# A minibinder on the helical face of a Schistosoma EH domain binding protein

The surface covered by the binder was a helical face of EH domain binding protein, variant 2, from Schistosoma, where leucine, valine and methionine lay among charged and polar side chains. A 67-residue minibinder met it mainly through its first two helices.

Target, possibly one domain of the protein: MAYEPGTALEEELLRRWFILVNKKNALIHRGFQLSIMEKEDDLKKKMKMLQDELRSILSVEDYLKTDNDRRREDLLLQDLVRLVNERDDIIQELDLHEKVLAEELELEQNAGYMSYGRRRIDKSCVLQ

Starting binder: SLEALLEAKRQGKISPGEAKQLASMILSLVDLLREPGGPDPEKLRAARAKVEDVVRRIDESMEVLNQ

Modelled complex:
Amino acid sequence: MAYEPGTALEEELLRRWFILVNKKNALIHRGFQLSIMEKEDDLKKKMKMLQDELRSILSVEDYLKTDNDRRREDLLLQDLVRLVNERDDIIQELDLHEKVLAEELELEQNAGYMSYGRRRIDKSCVLQ
Amino acid sequence: SLEALLEAKRQGKISPGEAKQLASMILSLVDLLREPGGPDPEKLRAARAKVEDVVRRIDESMEVLNQ
């Protein structure tokens, strides 16, 4: 069998390889999204536990609160704010990840016909 | 920031009424963030506005004391 660069067979194999790579990348992105959702779920459970304890302390009349109750109240408030900030960080990671994914999909749609010959092997657009 | 208000509470620099409002506000914010499917944007905007109002009132009180 003679080697012929740019044959219809080579182009079809490259097209199928590109589709497979894109499916693999989509699964990797989905795995990241699921990991982030699991982290957020863990934070929500910890938030509930701290909220329940704080509400219990706050139900005590102020003149009946011990010094330990006041100290614990302050620590619980500090911890809840820390968890809110941690959640914001996690959501920012997910939002950035989704923007990158959306940009990759947009580039594929806009370049689908033309990029068939240009992106035979490498999607990274190093040539730009 | 919320951290600064909590430090002011710990140091006794805010009134008992303000401290109660701050704790209630933090509990409400956390309740919103724990809602299934994430916080409703309109509810989150309302919670942020309430936080900003409390911060503004406390900042004004602290400025009067510095004059």
């Amino acid at each position: 069998m003679a080697y012929e660069p740019g044959t219809a067979l080579e182009e079809e194999l490259l097209r199928r390889w590109f589709i497979l790579v894109n499916k693999k990348n989509a699964l990797i992105h989905r795995g990241f999204q699921l990991s982030i959702m699991e982290k957020e779920d863990d934070l929500k459970k910890k938030m509930k536990m701290l909220q329940d304890e704080l509400r219990s302390i706050l139900s005590v009349e102020d003149y009946l609160k011990t010094d330990n109750d006041r100290r614990r109240e302050d620590l619980l408030l500090q911890d809840l704010v820390r968890l809110v900030n941690e959640r914001d960080d996690i959501i920012q990671e997910l939002d950035l990840h989704e923007k990158v994914l959306a940009e990759e999909l947009e580039l594929e749609q806009n370049a689908g016909y033309m990029s068939y010959g240009r992106r035979r092997i490498d999607k990274s657009c190093v040539l730009q | 920031s919320l951290e600064a208000l909590l430090e002011a509470k710990r140091q006794g620099k805010i009134s008992p009424g303000e401290a109660k409002q701050l704790a209630s506000m933090i509990l409400s914010l956390v309740d919103l963030l724990r809602e299934p499917g994430g916080p409703d944007p309109e509810k989150l905007r309302a919670a942020r506005a309430k936080v900003e109002d409390v911060v503004r009132r406390i900042d004004e009180s602290m400025e009067v004391l510095n004059q």

All structures and binding outcomes here were computational estimates, and none was measured. Each variant was made from and compared with the reference, the best design up to that point. Changes always refer to binder residues.

## The edges of the site

K9→A, in the first helix, weakened predicted binding. The lysine had formed salt bridges with target E73 and D74 while resting against L77. Alanine offered neither charge nor reach, and the complex could not be modelled reliably.

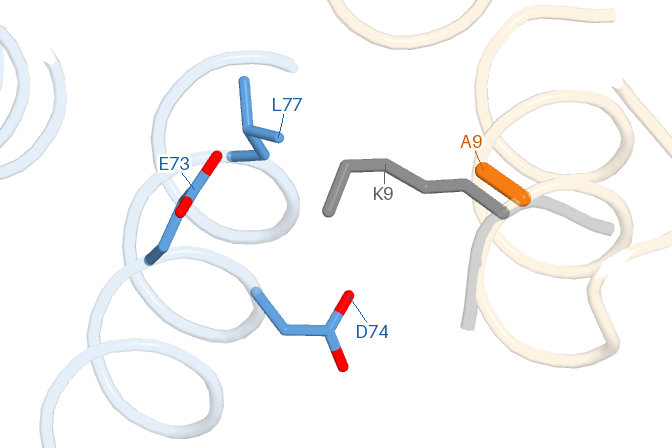
K9→A near target E73, D74 and L77, with the old side chain gray, the new one orange and target residues blue. Dashes in these pictures mark polar contacts in a single prediction; a bond that most other predictions lack is treated as absent in the text.

With R34→K, in the second helix, predicted affinity was about the same, and the reference stayed. Lysine kept arginine's contacts with target K44, M47, K48 and Q51 but lost its hydrogen bonds to Q51 and the K44 backbone. A long, positive side chain seemed sufficient without them.

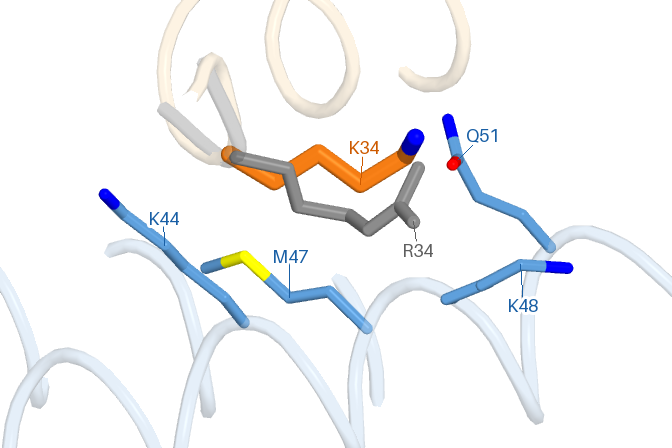
R34→K beside target K44, M47, K48 and Q51.

L2→E came out far behind in the prediction. Leucine, at the start of the first helix, had covered target V81. The variant's placement was uncertain, but a carboxylate would be a poor partner for that nonpolar surface.

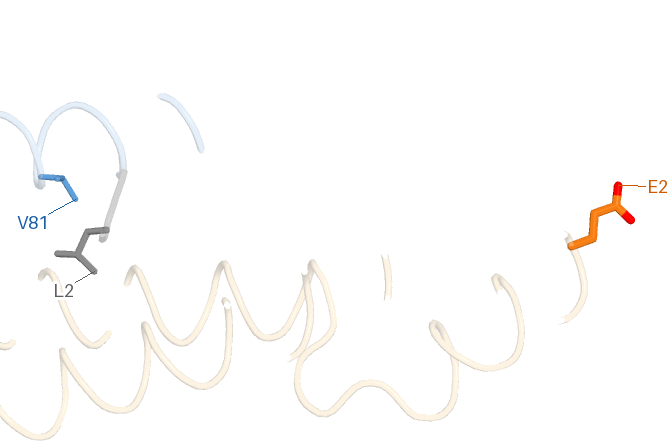
L2→E near target V81, overlaid on the reference pose.

## Along the second helix

Predicted affinity fell sharply when I26→W was combined with V30→A. I26 had nestled against target L77, L80 and V81, and V30 against M47, Q51 and L80. No dependable arrangement emerged. Tryptophan may have crowded this nonpolar center, or alanine left a gap, but their effects could not be separated.

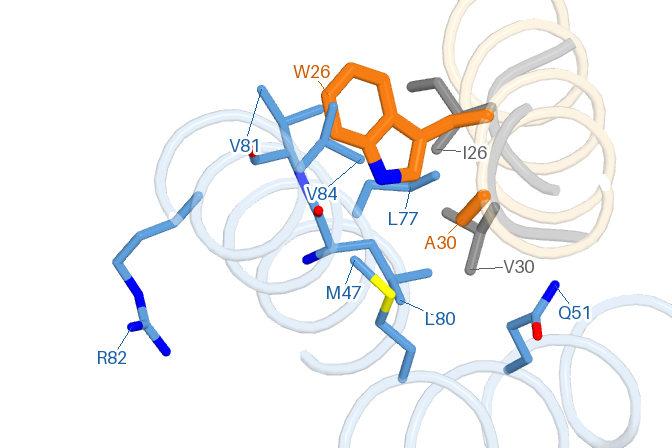
I26→W and V30→A near target M47, Q51, L77, L80 and V81, overlaid on the reference pose.

R34→A gave weaker predicted binding and an uncertain complex. Unlike lysine, alanine could not extend along target K44, M47 and K48, suggesting that length, and perhaps charge, mattered here.

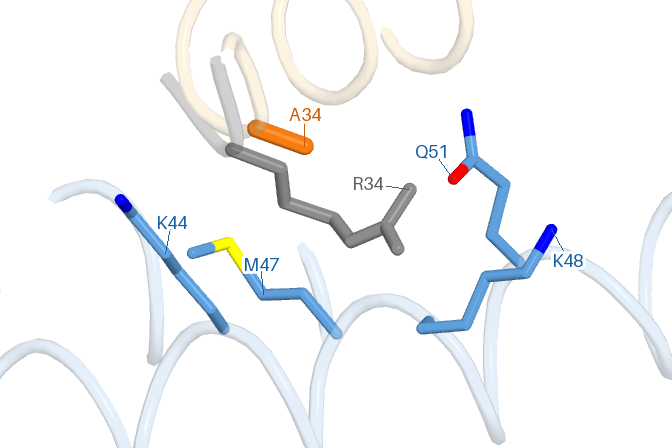
R34→A beside target K44, M47, K48 and Q51.

Pairing L27→Y with R34→A made predicted binding much weaker, with no reliable placement. L27 had fitted against target Q51, L54 and R55, its backbone hydrogen-bonded to Q51. The loss exceeded that of R34→A alone, so the bulkier tyrosine probably added a penalty.

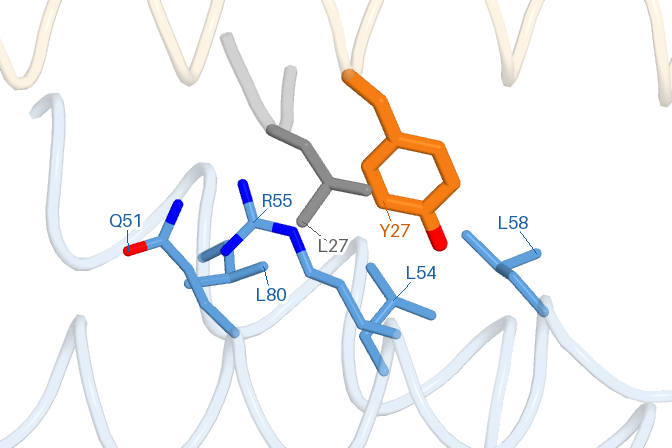
L27→Y near target Q51, L54 and R55, overlaid on the reference pose.

## Around target D74 and L77

R10→Y, in the first helix, greatly decreased predicted affinity. Arginine had only grazed target D74 and Q78, and the variant could not be placed with confidence. Lost attraction to D74 was possible, but such light contact did not explain so large an effect.

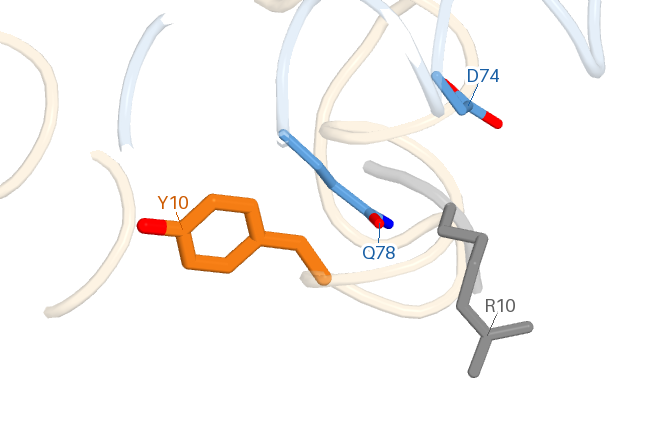
R10→Y near target D74 and Q78, overlaid on the reference pose.

Predicted binding was much weaker with L6→K. Leucine had lain across target L77, Q78 and V81 from the first helix. The model found no convincing fit for the variant, perhaps because burying a charge there would cost it contact with water.

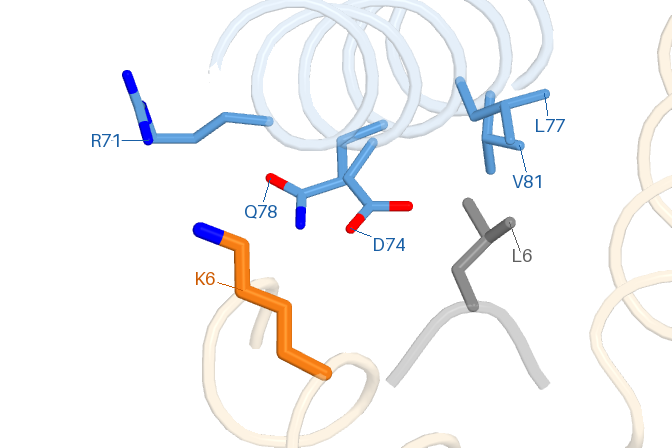
L6→K near target L77, Q78 and V81, overlaid on the reference pose.

L27→D fell far behind in the prediction and yielded no trustworthy complex. Although target R55 offered an opposite charge nearby, the short aspartate presumably could not replace leucine's nonpolar contact with L54.

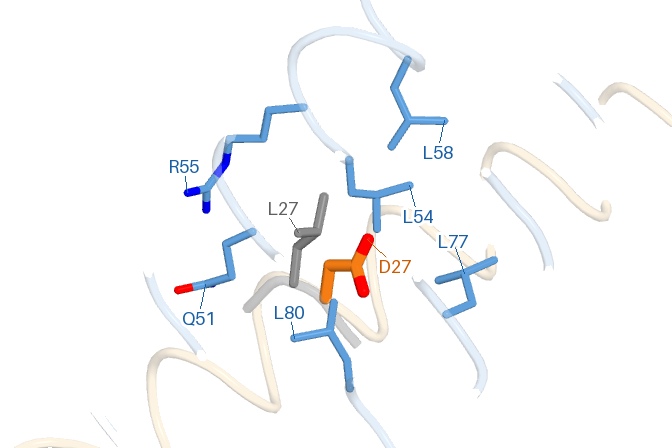
L27→D near target Q51, L54 and R55, overlaid on the reference pose.

For K9→M, predicted affinity decreased steeply and the binder's position became uncertain. Methionine had roughly lysine's reach but could not form salt bridges with target E73 and D74. Together with the alanine variant, this pointed to a need for positive charge.

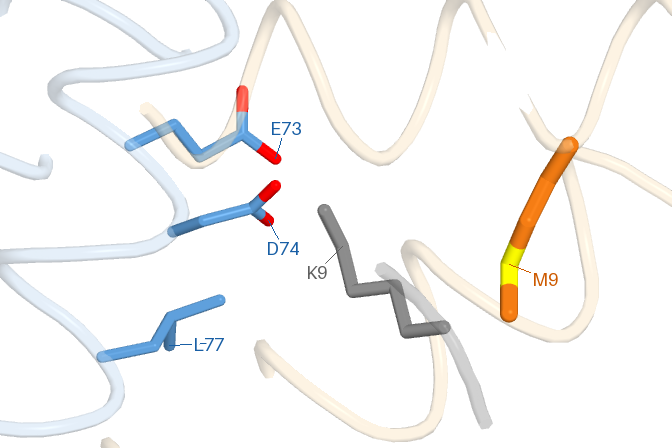
K9→M near target E73, D74 and L77, overlaid on the reference pose.

L6→V strengthened predicted binding and became the reference. Valine still touched target L77 and Q78 but no longer V81. Elsewhere, binder R10 settled against target D74, while binder A23 lost contact with L77. A smaller nonpolar group may have let the first helix seat differently, though these contacts did not clearly explain the gain.

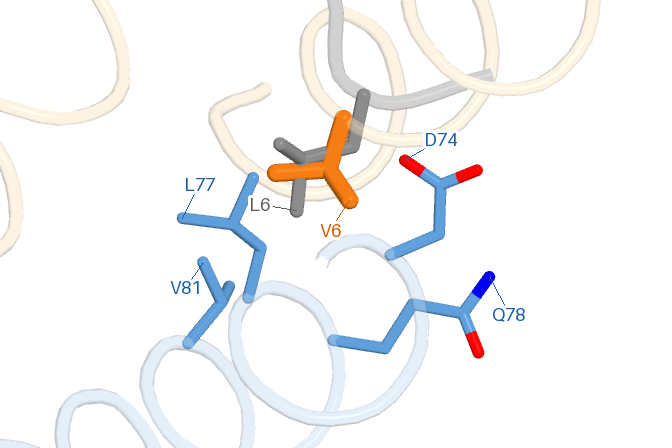
L6→V beside target D74, L77, Q78 and V81.

## The second helix and its following loop

L33→Q left predicted binding essentially unchanged and was not kept. Near the end of the second helix, glutamine touched target V84 and R87 as leucine had, and binder P39 gained contact with target M37. This position apparently tolerated a polar group of similar size.

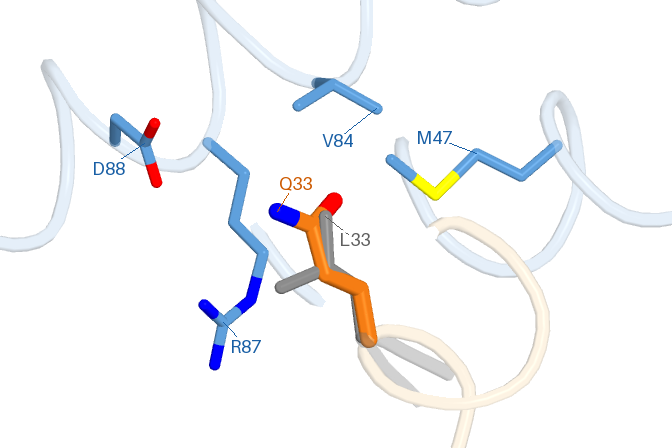
L33→Q beside target M47, V84, R87 and D88.

Together, I26→N and L27→Y came out behind in the prediction. The binder took a different pose, in which N26 hydrogen-bonded to target W17 and E108 and Y27 had no consistent partner. Replacing both aliphatic side chains had probably undermined the original fit, though neither change could be blamed alone.

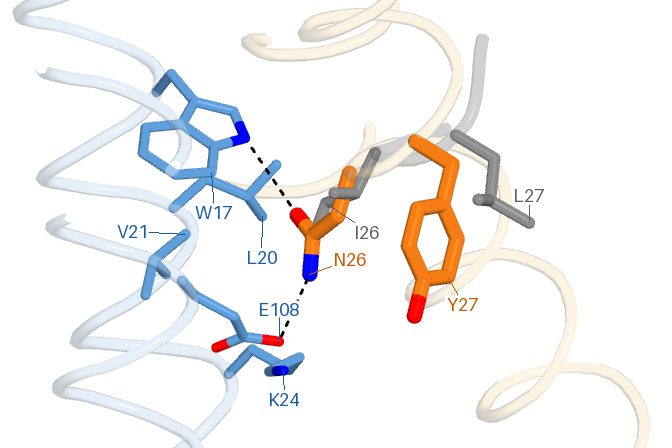
I26→N and L27→Y near target W17 and E108, with the reference binder overlaid on the variant's pose.

Combining D31→Y with R34→E made predicted binding far weaker, without a dependable structure. D31 had formed a hydrogen bond to target Q51 and a salt bridge with R55. Tyrosine removed that charge pairing, while glutamate reversed the charge at position 34, and either could have contributed.

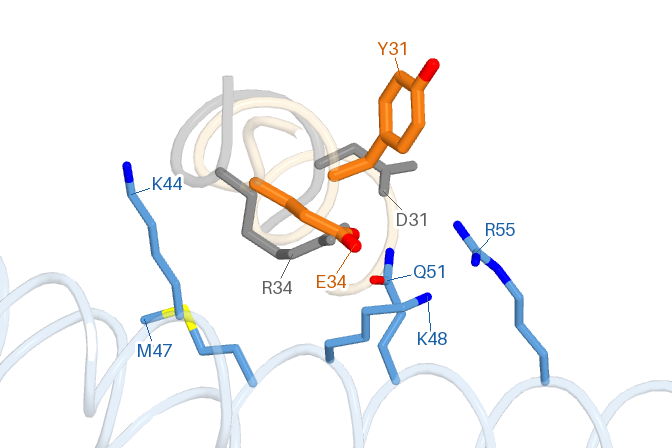
D31→Y and R34→E beside target K44, M47, K48, Q51 and R55.

Predicted affinity increased with L33→Y, which joined V6 in the reference. Tyrosine retained the contacts with target V84 and R87, reached M47 and hydrogen-bonded to D88. A broad ring with a polar tip seemed well suited to this boundary between nonpolar and charged surface.

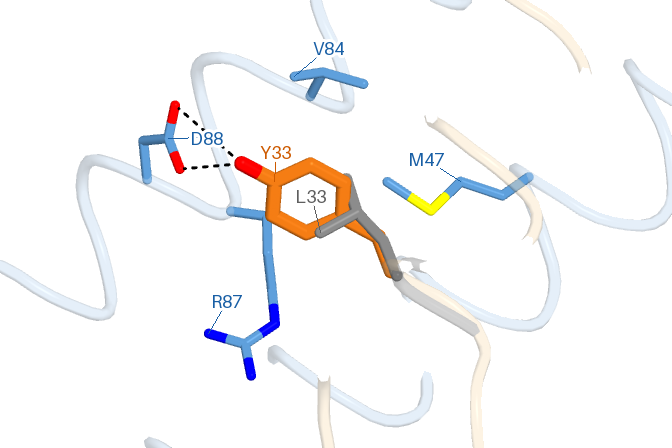
L33→Y beside target M47, V84, R87 and D88.

P39→V, in the loop, weakened predicted binding. Proline had only brushed target R87, and valine found no lasting partner. The pose shifted, bringing binder L44 against target M37 and E38 and breaking the salt bridge from binder R48 to target D88. Proline's rigidity may have helped hold the loop in shape.

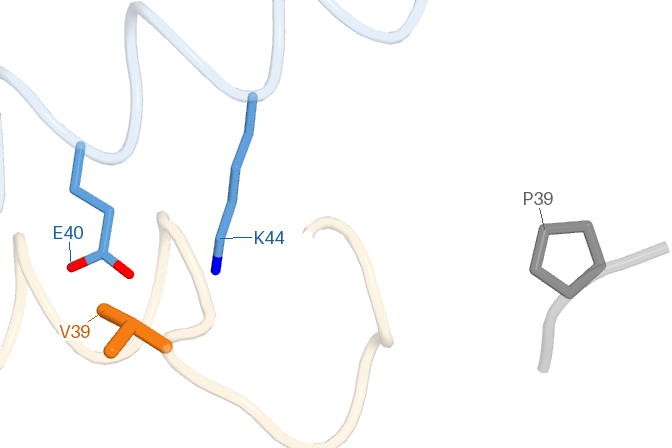
P39→V near target E40 and K44, with the reference binder overlaid on the variant's pose.

## The outer contacts

The variant carrying L2→P and L22→A came out ahead in the prediction, and both changes entered the reference. Proline, often tolerated at a helix start, kept the contact with target V81, while position 22 had no stable target contact before or after. Binder K9 drew against target E73 and binder A23 regained L77, whereas binder I26 and L29 lost touch with target L80 and V84, respectively. The gain could not be assigned to either change.

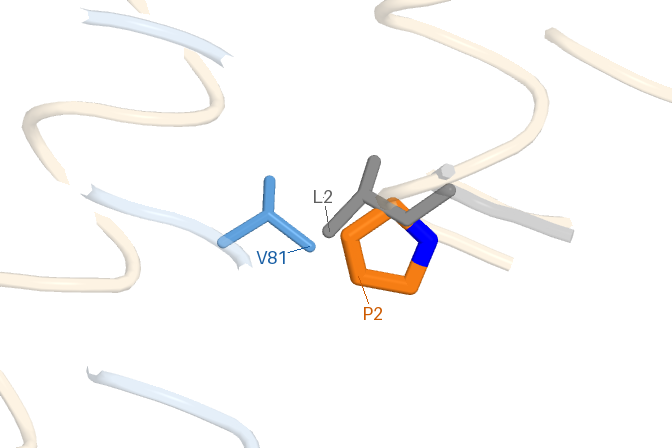
L2→P beside target V81.

K9→E with R10→Q greatly decreased predicted affinity, leaving the complex poorly defined. K9 had paired with target E73 and D74, and R10 had rested on D74. Exchanging these positive groups for a negative and a neutral one probably turned attraction into repulsion, although the individual shares were unknown.

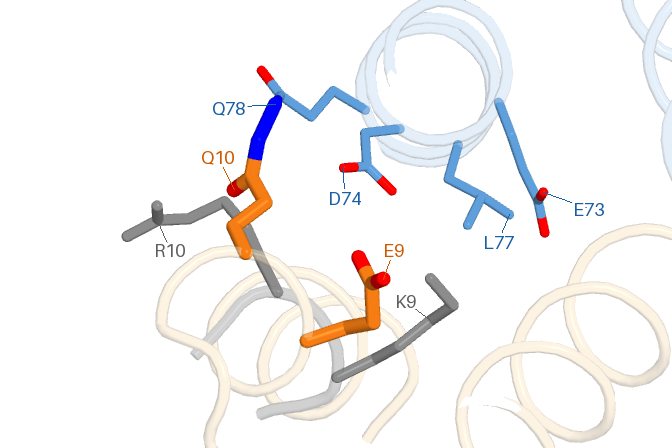
K9→E and R10→Q beside target E73, D74, L77 and Q78.

With Y33→S, predicted binding was much weaker. Serine touched only target M47, losing V84, R87 and the hydrogen bond to D88. The binder shifted, and its R48 no longer paired with target D88. A hydroxyl evidently needed a larger side chain to carry it across this patch.

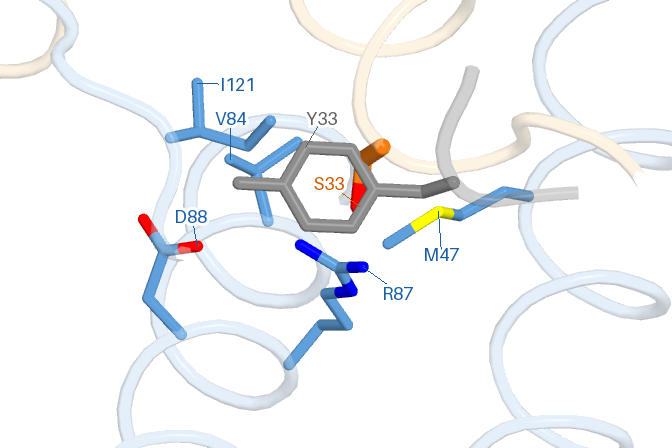
Y33→S beside target M47, V84, R87 and D88.

## The whole interface

The best design combined L2→P, L6→V, L22→A and L33→Y. It came out far ahead of the starting binder in the prediction, with a confidently modelled interface.

Final binder: SPEALVEAKRQGKISPGEAKQAASMILSLVDLYREPGGPDPEKLRAARAKVEDVVRRIDESMEVLNQ

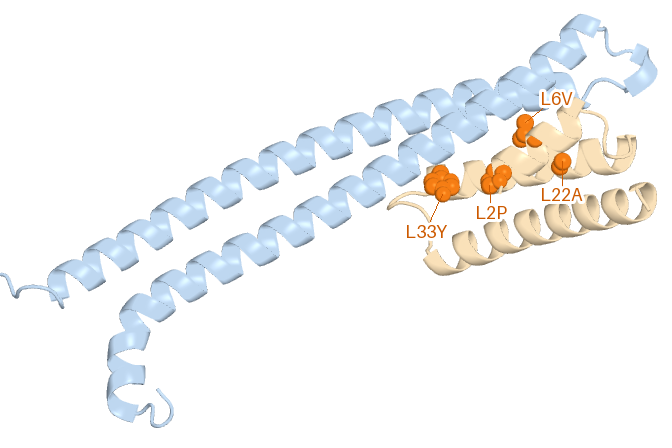
The final complex, with the target pale blue, the binder pale orange and side chains differing from the start as orange spheres.

The predictions favored a nonpolar center of moderately sized side chains. Binder V6 and I26 covered the target around L77, L27 met L54, and V30 met M47 and L80. Position 2 faced target V81 with leucine or proline.

Around that center, they favored positive binder residues at 9 and 10 facing target E73 and D74, and arginine or lysine at 34. Binder D31 paired with target R55, though it was never changed alone. Tyrosine was preferred at 33, spanning target M47, V84 and R87 to reach D88, and proline at 39 in the loop.

The changes to avoid, according to these predictions, were the charged substitutions at binder positions 2, 6 and 27, loss of positive charge at 9 or 10, and very short side chains at 33 or 34. Large aromatics at 26 or 27 also looked unfavorable, although they were tried only alongside other changes.